# Reading a minibinder interface on GreA, change by change

A tyrosine in a loop, with both a broad ring and a polar hydroxyl to offer, was the most distinctive residue of this site on the transcript cleavage factor GreA from Fodinibius sp. Around it lay aliphatic side chains, loop backbone and the target's own N-terminus. The binder was a 63-residue minibinder.

Target sequence: MSNVILRDTYNVLVNKIKELKKEVRENSNQIGEAADFGDLRENAEYKAAKEKQAMLFSTLNRLEPYLTAIIIEKKEIGTEVVSLGTTVKLKDLVTQKVVSYTFVGPVEYELEIYPSIVTYTSPLGKALVGKKKGEFVDIELPKQSSKFLILDIEAAS

Starting binder: MSKEKILKIIEEFEKEIEEGAEEVFLKGEKYLLLNIMAKNPDDEELKERIEKAIEKYEKRKNQ

Here is the predicted structure of the unmutated complex.
Amino acid sequence: MSNVILRDTYNVLVNKIKELKKEVRENSNQIGEAADFGDLRENAEYKAAKEKQAMLFSTLNRLEPYLTAIIIEKKEIGTEVVSLGTTVKLKDLVTQKVVSYTFVGPVEYELEIYPSIVTYTSPLGKALVGKKKGEFVDIELPKQSSKFLILDIEAAS
Amino acid sequence: MSKEKILKIIEEFEKEIEEGAEEVFLKGEKYLLLNIMAKNPDDEELKERIEKAIEKYEKRKNQ
């Protein structure tokens, strides 16, 4: 899998990793303190601390490899087609509402860098990727179907 | 974008094709490369290199 991320993603990721490593150290102290006591409350705290440790390490293992990813700068983002780092302006032809989504990868999604996103694996993302301004996009979901017109494609800000 | 960075992106794409990465991610990377090519319209060597990589992807997809 390609390790390509946006500049804004990298900046947030660095800080997130620092925060996670601090939480790991604090969690290790909590585990040690809980293990020194032998009552029922302390046993529950030990179990909770161990569960938190597993979540922290899982998150670190998932995110930390992206610190060596290839970084795409804002000025480098192309807009000929919908792809990573583009914001797509859509007209919902059923509701007549205009909405925008930023096409992102899993790291951008997890870090919540952009307010309205679409990912590679979502039904909307699969329909949008590779499309150009002026194309129509049909989405068929189990509980809804929608048709969109692509009004514009810009580099994400 | 430097040619060196672009070549690294292309090489990673080709490696992922050979390793059998998931189709949805390869498709996304194809369109990232198409956007890179569009931003560099006067670089014929780059265009040829990207087109070769995409051709490799399309051949594997059709197999």

Every structure and binding effect described here came from computation, and none is an experimental finding.

At the start, the binder's first helix lay against target Ile70 and the N-terminus, while its second ran from target Tyr120 past Val129 to the loop around Gly78. Each mutant was compared with the template, meaning the best design up to that point. All changes were made in the binder.

## Phe25Tyr

Phe25, in the second helix, packed against target Met1 and Tyr120. Predicted affinity after Phe25Tyr stood below that of the template, which was kept. The mutant could not be placed on the target with confidence, so any clash or burial of the added hydroxyl remained conjecture.

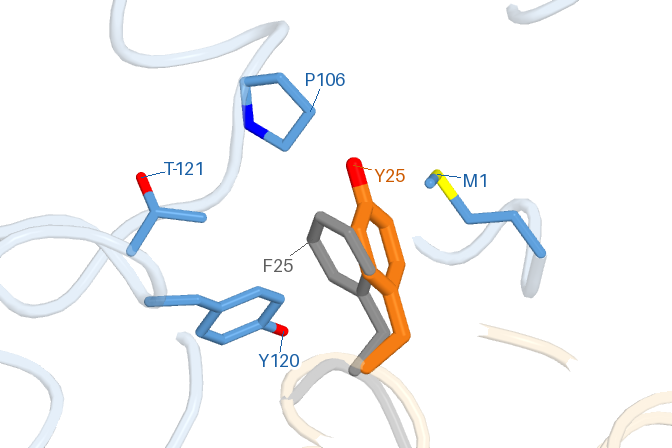
Phe25Tyr laid onto the earlier design's pose near target Met1, Pro106, Tyr120 and Thr121, with the old side chain gray, the new one orange and target residues blue. Only one of the repeated predictions is pictured each time, with dashes for its possible hydrogen bonds; some don't hold up in repeat predictions, and the text doesn't count them.

## Tyr31Leu

Tyr31 rested on target Val81, Val129 and Gly130. Modelled binding was reduced after Tyr31Leu, and the change was dropped. No reliable pose emerged. Leucine is hydrophobic too, but it may have lacked the reach and flat face needed to cover this patch.

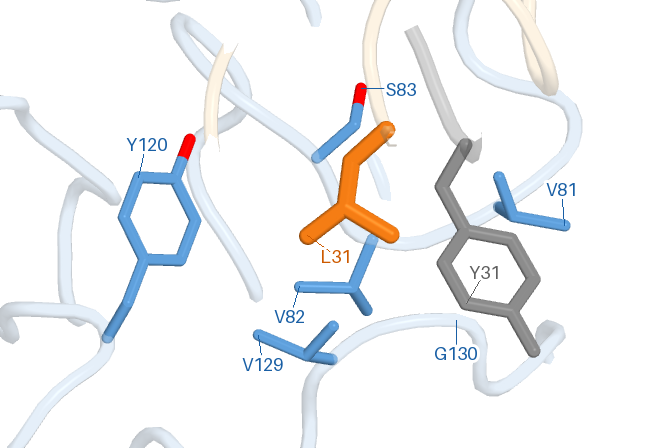
Tyr31Leu with target Val81, Ser83, Tyr120, Val129 and Gly130.

## Phe25Glu

Here glutamate replaced the ring that lay on target Met1 and Tyr120. The Phe25Glu mutant was predicted to be a better binder and became the template. Glu25 only grazed target Met1 and Ser2, so its contacts did not explain the gain, though they suggested that the ring was dispensable.

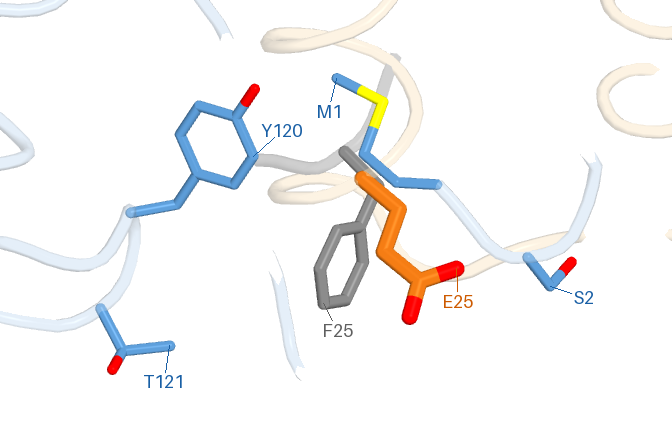
Phe25Glu with target Met1, Ser2, Tyr120 and Thr121.

## Glu25Asp and Tyr31Glu

This mutant shortened Glu25, which brushed target Met1 and Ser2, and put an acid in place of Tyr31 on Val81, Val129 and Gly130. Its computed affinity fell below the template's, and neither change was kept. Asp25 packed on target Met1, while Glu31 reached Val129 and Gly130 but missed Val81. A charge on a nonpolar patch was a plausible cost, although the two effects could not be separated.

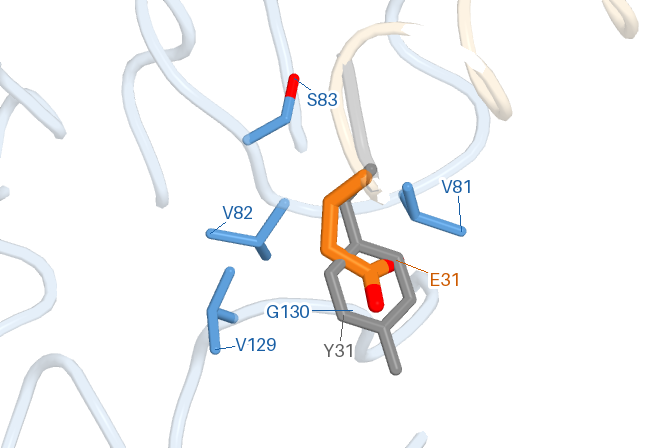
Tyr31Glu with target Val81, Val82, Ser83, Val129 and Gly130.

## Glu25Pro and Glu29Met

In the template, both glutamates made only glancing contact with target Met1 and Ser2. Predicted binding improved after Glu25Pro and Glu29Met, and the pair was carried forward. Pro25 had no consistent partner, whereas Met29 packed on target Val4. Proline can suit the first turn of a helix and methionine offers nonpolar surface, but neither could be credited alone.

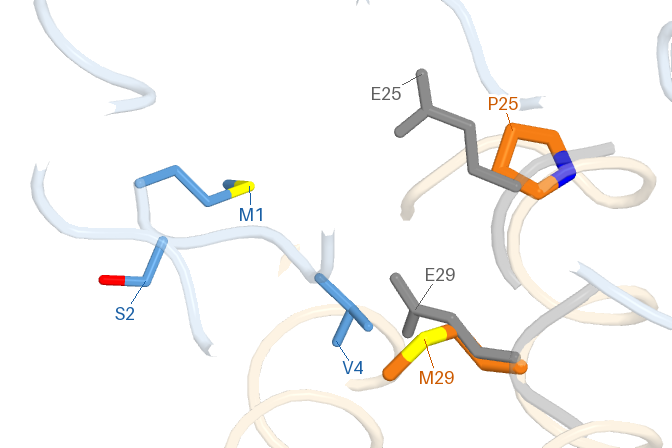
Glu25Pro and Glu29Met with target Met1, Ser2 and Val4.

## Gly28Ala

Gly28 scarcely touched target Tyr120 and Val129. The model made Gly28Ala a better binder, and it became the template. Ala28 packed on target Tyr120, although Met29 lost its contact with Val4. The methyl group probably filled a small gap beside the ring, and alanine also favors a helix more than glycine does.

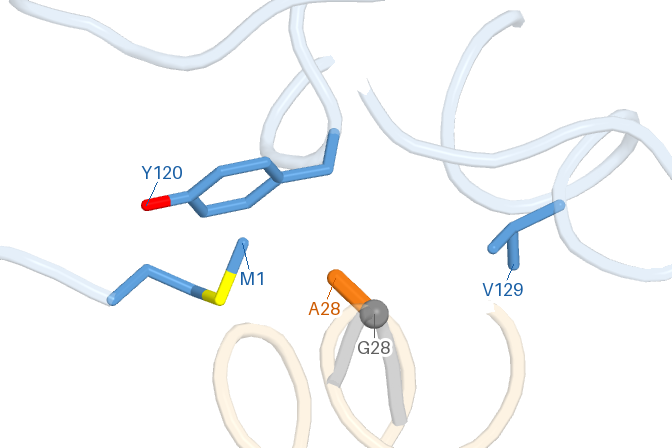
Gly28Ala with target Met1, Tyr120 and Val129.

## Glu22Asp

Glu22 sat in the loop before the second helix, with no lasting hold on the target. Expected affinity after Glu22Asp was about level with that of the template, which stayed. Asp22 found no partner either, as might be expected of a conservative change away from the interface.

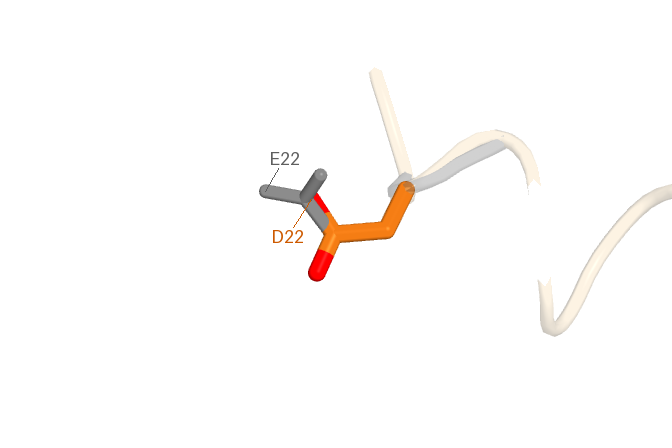
Glu22Asp, with no target residue close enough to be drawn.

## Pro25Phe

Pro25 by now packed on target Tyr120, and this change restored the original phenylalanine. Modelled binding was essentially unchanged, so proline remained. Phe25 contacted target Asn3 and Tyr120, while binder Val24 lost Thr121. Phenylalanine had been bettered by glutamate earlier yet matched proline here, suggesting that this position's preferences depended on its neighbors.

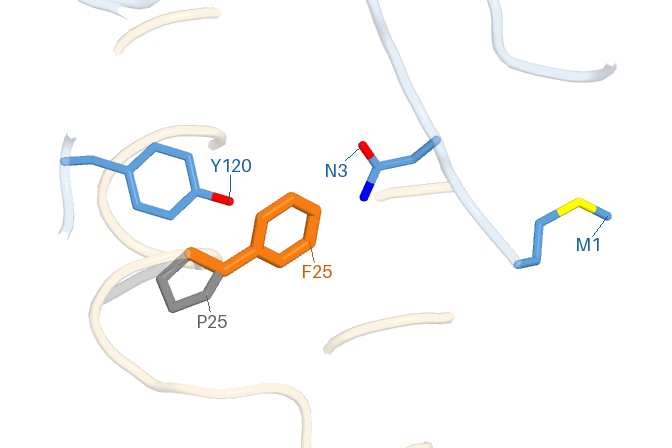
Pro25Phe with target Met1, Asn3 and Tyr120.

## Met29Gly

Met29 lay against target Met1 in this template. The Met29Gly mutant was predicted to be about as good a binder and was not adopted. Gly29 hardly reached target Met1, but binder Phe13 and Glu16 now packed on it, and Glu16 hydrogen-bonded to the backbone of target Ser2. The target's N-terminus seemed able to settle against other partners.

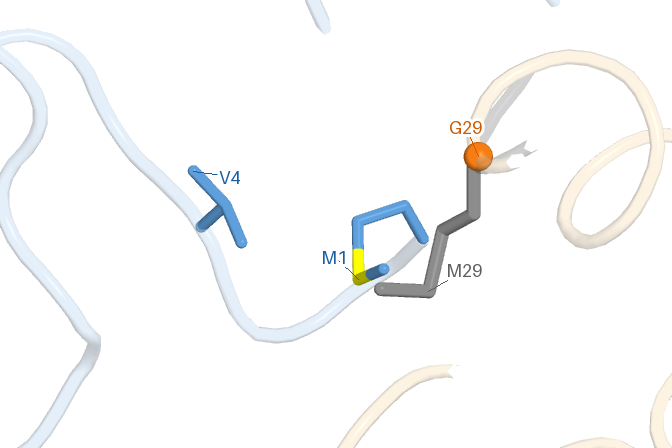
Met29Gly with target Met1 and Val4.

## Lys27Leu

Lys27 packed against target Val129. Predicted affinity after Lys27Leu stood far below the template's, and lysine stayed. Leu27 still touched Val129, while binder Val24 lost target Lys126 and binder Lys5 gained packing on Glu76. These shifts hardly explained so large a drop. Perhaps the position needed a flexible chain with a charged, water-facing tip.

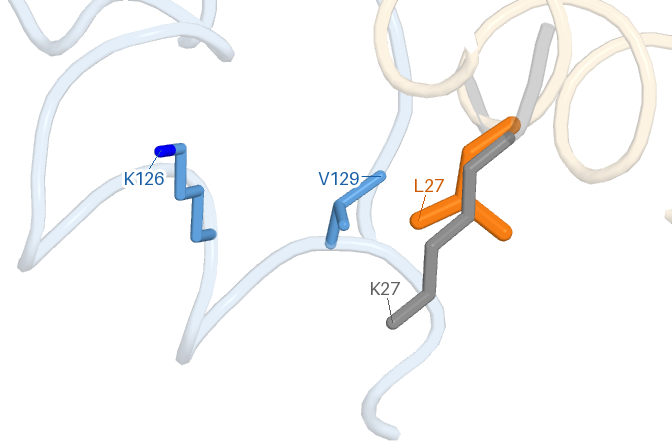
Lys27Leu with target Lys126 and Val129.

## Tyr31Arg

Arginine took the place of the ring covering target Val81, Val129 and Gly130. Computed binding was greatly reduced, and the change was discarded. The model found no convincing pose. A flexible, charged side chain was probably a poor substitute for a ring on this nonpolar surface.

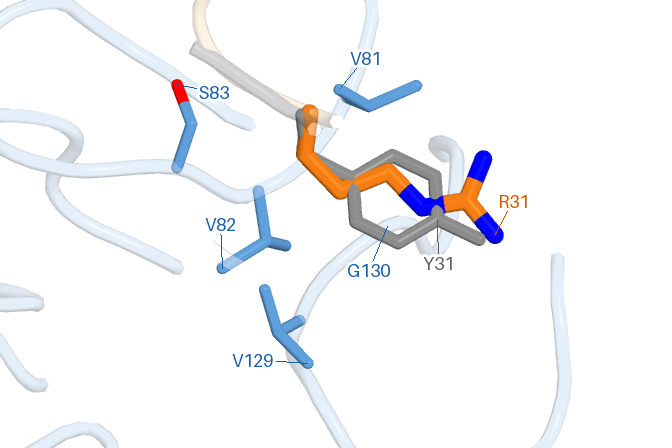
Tyr31Arg with target Val81, Val82, Ser83, Val129 and Gly130.

## Ala38Gly

Ala38 packed against target Glu80. The Ala38Gly mutant was a worse binder in the prediction, so the template held. Gly38 made no stable contact, and binder Asn35 lost its packing on target Val81. Removing the methyl likely cost both a small contact and some helical stability.

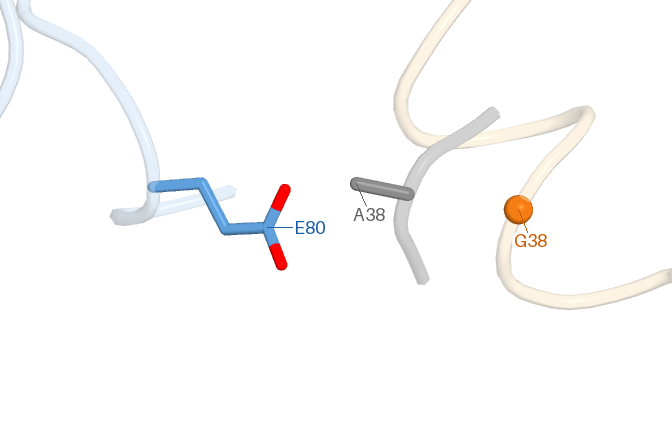
Ala38Gly with target Glu80.

## Lys8Thr

Lys8, in the first helix, only skimmed target Ile70. Modelled affinity after Lys8Thr was far below the template's, and the change was rejected. Thr8 and binder Glu12 packed on Ile70, binder Val24 gained target Val129, and the backbone of binder Ala28 hydrogen-bonded to target Ser83. However, the binder lost the packing of Lys5 on Ile70, Val24 on Thr121 and Ala28 on Tyr120. Threonine, branched at its beta carbon, may have disturbed the helix and shifted the whole fit.

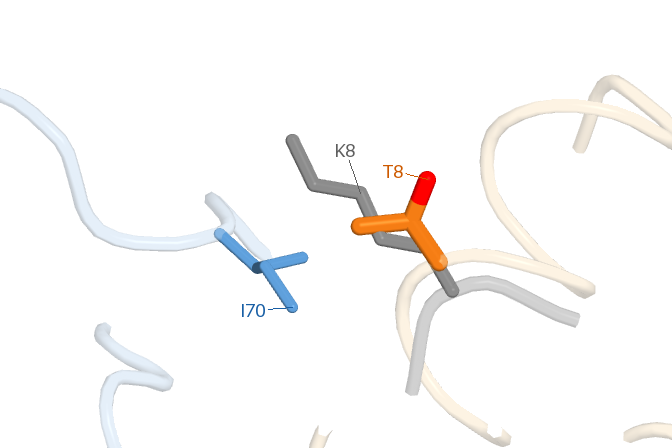
Lys8Thr with target Ile70.

## Lys8Leu

The same lysine at the edge of target Ile70 was next changed to leucine. Predicted binding was about unchanged, and Lys8 was retained. Leu8 touched Ile70 just as lightly. Since lysine and leucine both suit helices, helix preference seemed to matter more here than charge.

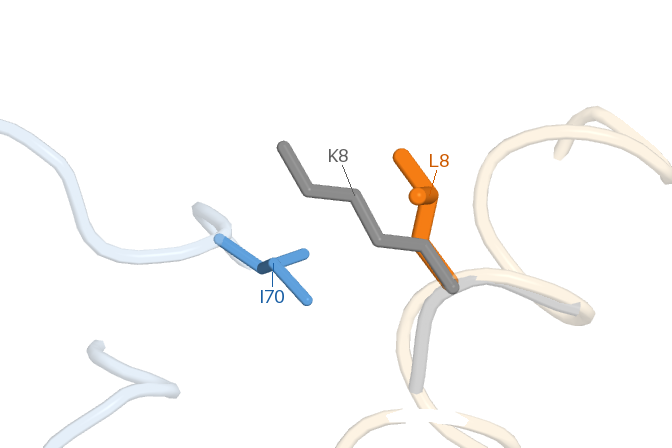
Lys8Leu with target Ile70.

## Val24Ala

Val24 contacted target Tyr120, Thr121 and Lys126. The Val24Ala mutant was computed to be a better binder and became the template. Ala24 kept Tyr120 and Thr121 while giving up Lys126. The smaller, more helix-friendly residue may have let this end of the helix sit more comfortably.

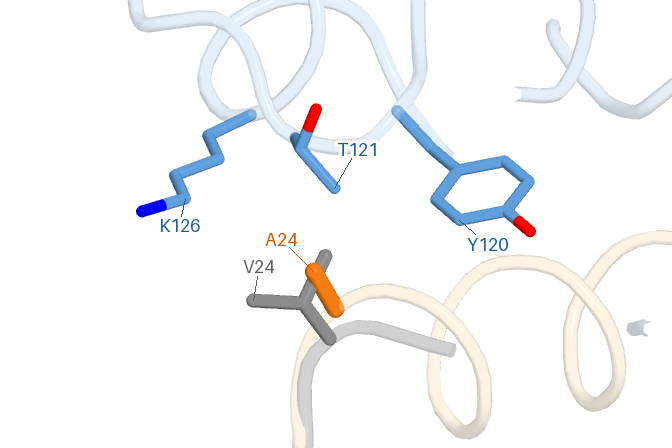
Val24Ala with target Tyr120, Thr121 and Lys126.

## Tyr31Phe

This change removed only the hydroxyl from the ring on target Val81, Val129 and Gly130. Expected affinity stood roughly level with the template's, and tyrosine was kept. Phe31 preserved the same contacts. Set beside the leucine and arginine mutants, this pointed to the aromatic ring as the useful part.

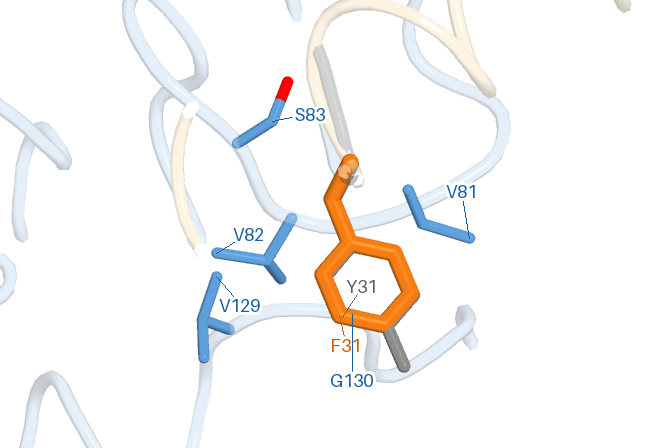
Tyr31Phe with target Val81, Val82, Ser83, Val129 and Gly130.

## Met1Asn

The binder's own Met1 packed on target Glu76. Modelled binding after Met1Asn was much the same, so the template stayed. Asn1 had no steady partner, but binder Ser2 hydrogen-bonded to target Glu76, Leu32 packed on Ile77, and Asn35 made a backbone-to-backbone hydrogen bond with Gly78. Binder Ala24 lost target Thr121, and Lys39 lost Lys75 and Gly78. Gains and losses may have balanced.

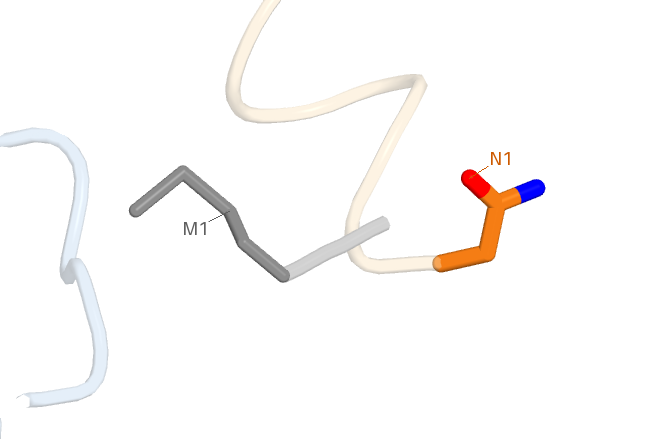
Met1Asn with the old binder laid onto the new pose, and no target residue close enough to be drawn.

## Ala28Leu and Asn35Met

Ala28 packed on target Tyr120. Asn35 hydrogen-bonded to target Ser83 and the backbone of Gly78, Glu80 and Val81, and packed on Gly78 and Val81. With Ala28Leu and Asn35Met together, the mutant was predicted to be a far worse binder, and both were dropped.

Leu28 reached target Leu84 as well as Tyr120, but Met35 kept only the packing on Gly78. Binder Tyr31 also lost target Val81, Ala38 lost Glu80, and Lys39 lost its bond to the Lys75 backbone. Methionine cannot reproduce an amide's hydrogen bonds, which was a likely cost, though the bulkier Leu28 could also have pushed the helix away.

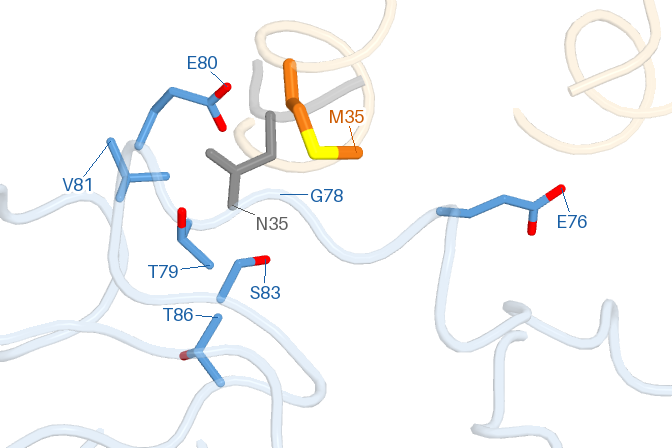
Asn35Met with target Gly78, Glu80, Val81 and Ser83 among its neighbors.

## Lys27Arg

Arginine replaced the lysine resting on target Val129. Predicted affinity after Lys27Arg was about level with that of the template, which was retained. Arg27 kept Val129 and added a hydrogen bond to the backbone of target Lys126, with no evident benefit. Together with the leucine result, this suggested a preference for a long, basic side chain.

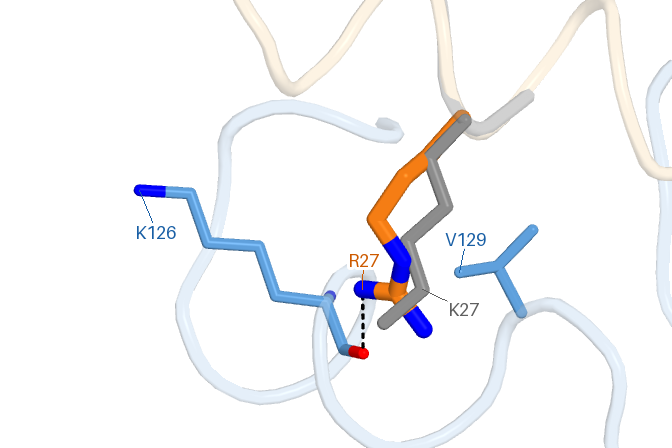
Lys27Arg with target Lys126 and Val129.

## The best design

The best design was the template reached with Val24Ala. It differed from the start by Val24Ala, Phe25Pro, Gly28Ala and Glu29Met, had a confidently modelled interface, and was predicted to bind far better.

Final binder: MSKEKILKIIEEFEKEIEEGAEEAPLKAMKYLLLNIMAKNPDDEELKERIEKAIEKYEKRKNQ

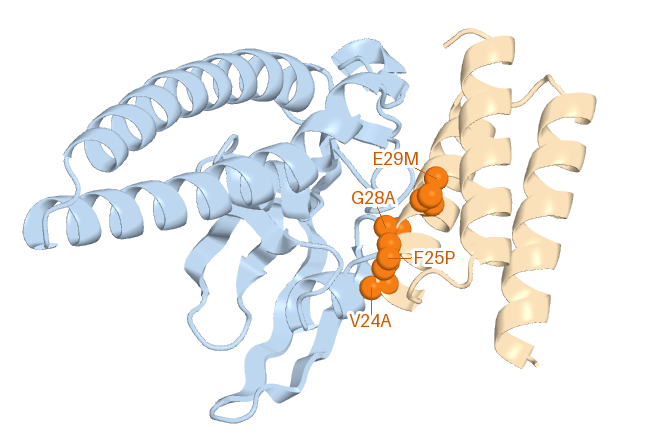
The whole final complex, with the target pale blue, the binder pale orange and the side chains that differ from the start as orange spheres.

## What GreA asked of a binder

The predictions favored an interface carried by the binder's second helix, with small side chains facing target Tyr120. Alanine did better there than valine at position 24 or glycine at position 28. They also favored an aromatic ring at position 31 over target Val81, Val129 and Gly130, lysine or arginine at 27 beside Val129, and alanine at 38 against Glu80. Asn35, hydrogen-bonded to target Ser83 and the nearby loop backbone, looked worth preserving, although it was never changed alone.

The first helix added Lys5 and Ile9 on target Ile70, a salt bridge from Lys5 to Glu76, and a hydrogen bond from Glu12 to Asn3, none tested directly. Binder positions 1, 22 and 29 tolerated the single changes tried, and position 25 depended on context.

The predictions argued against leucine or a charged residue at 31, leucine at 27, threonine at 8, glycine at 38, tyrosine at 25 in the starting design, and leucine at 28 combined with methionine at 35. Throughout, they appeared to reward a well-formed helix and a close fit more than added contacts.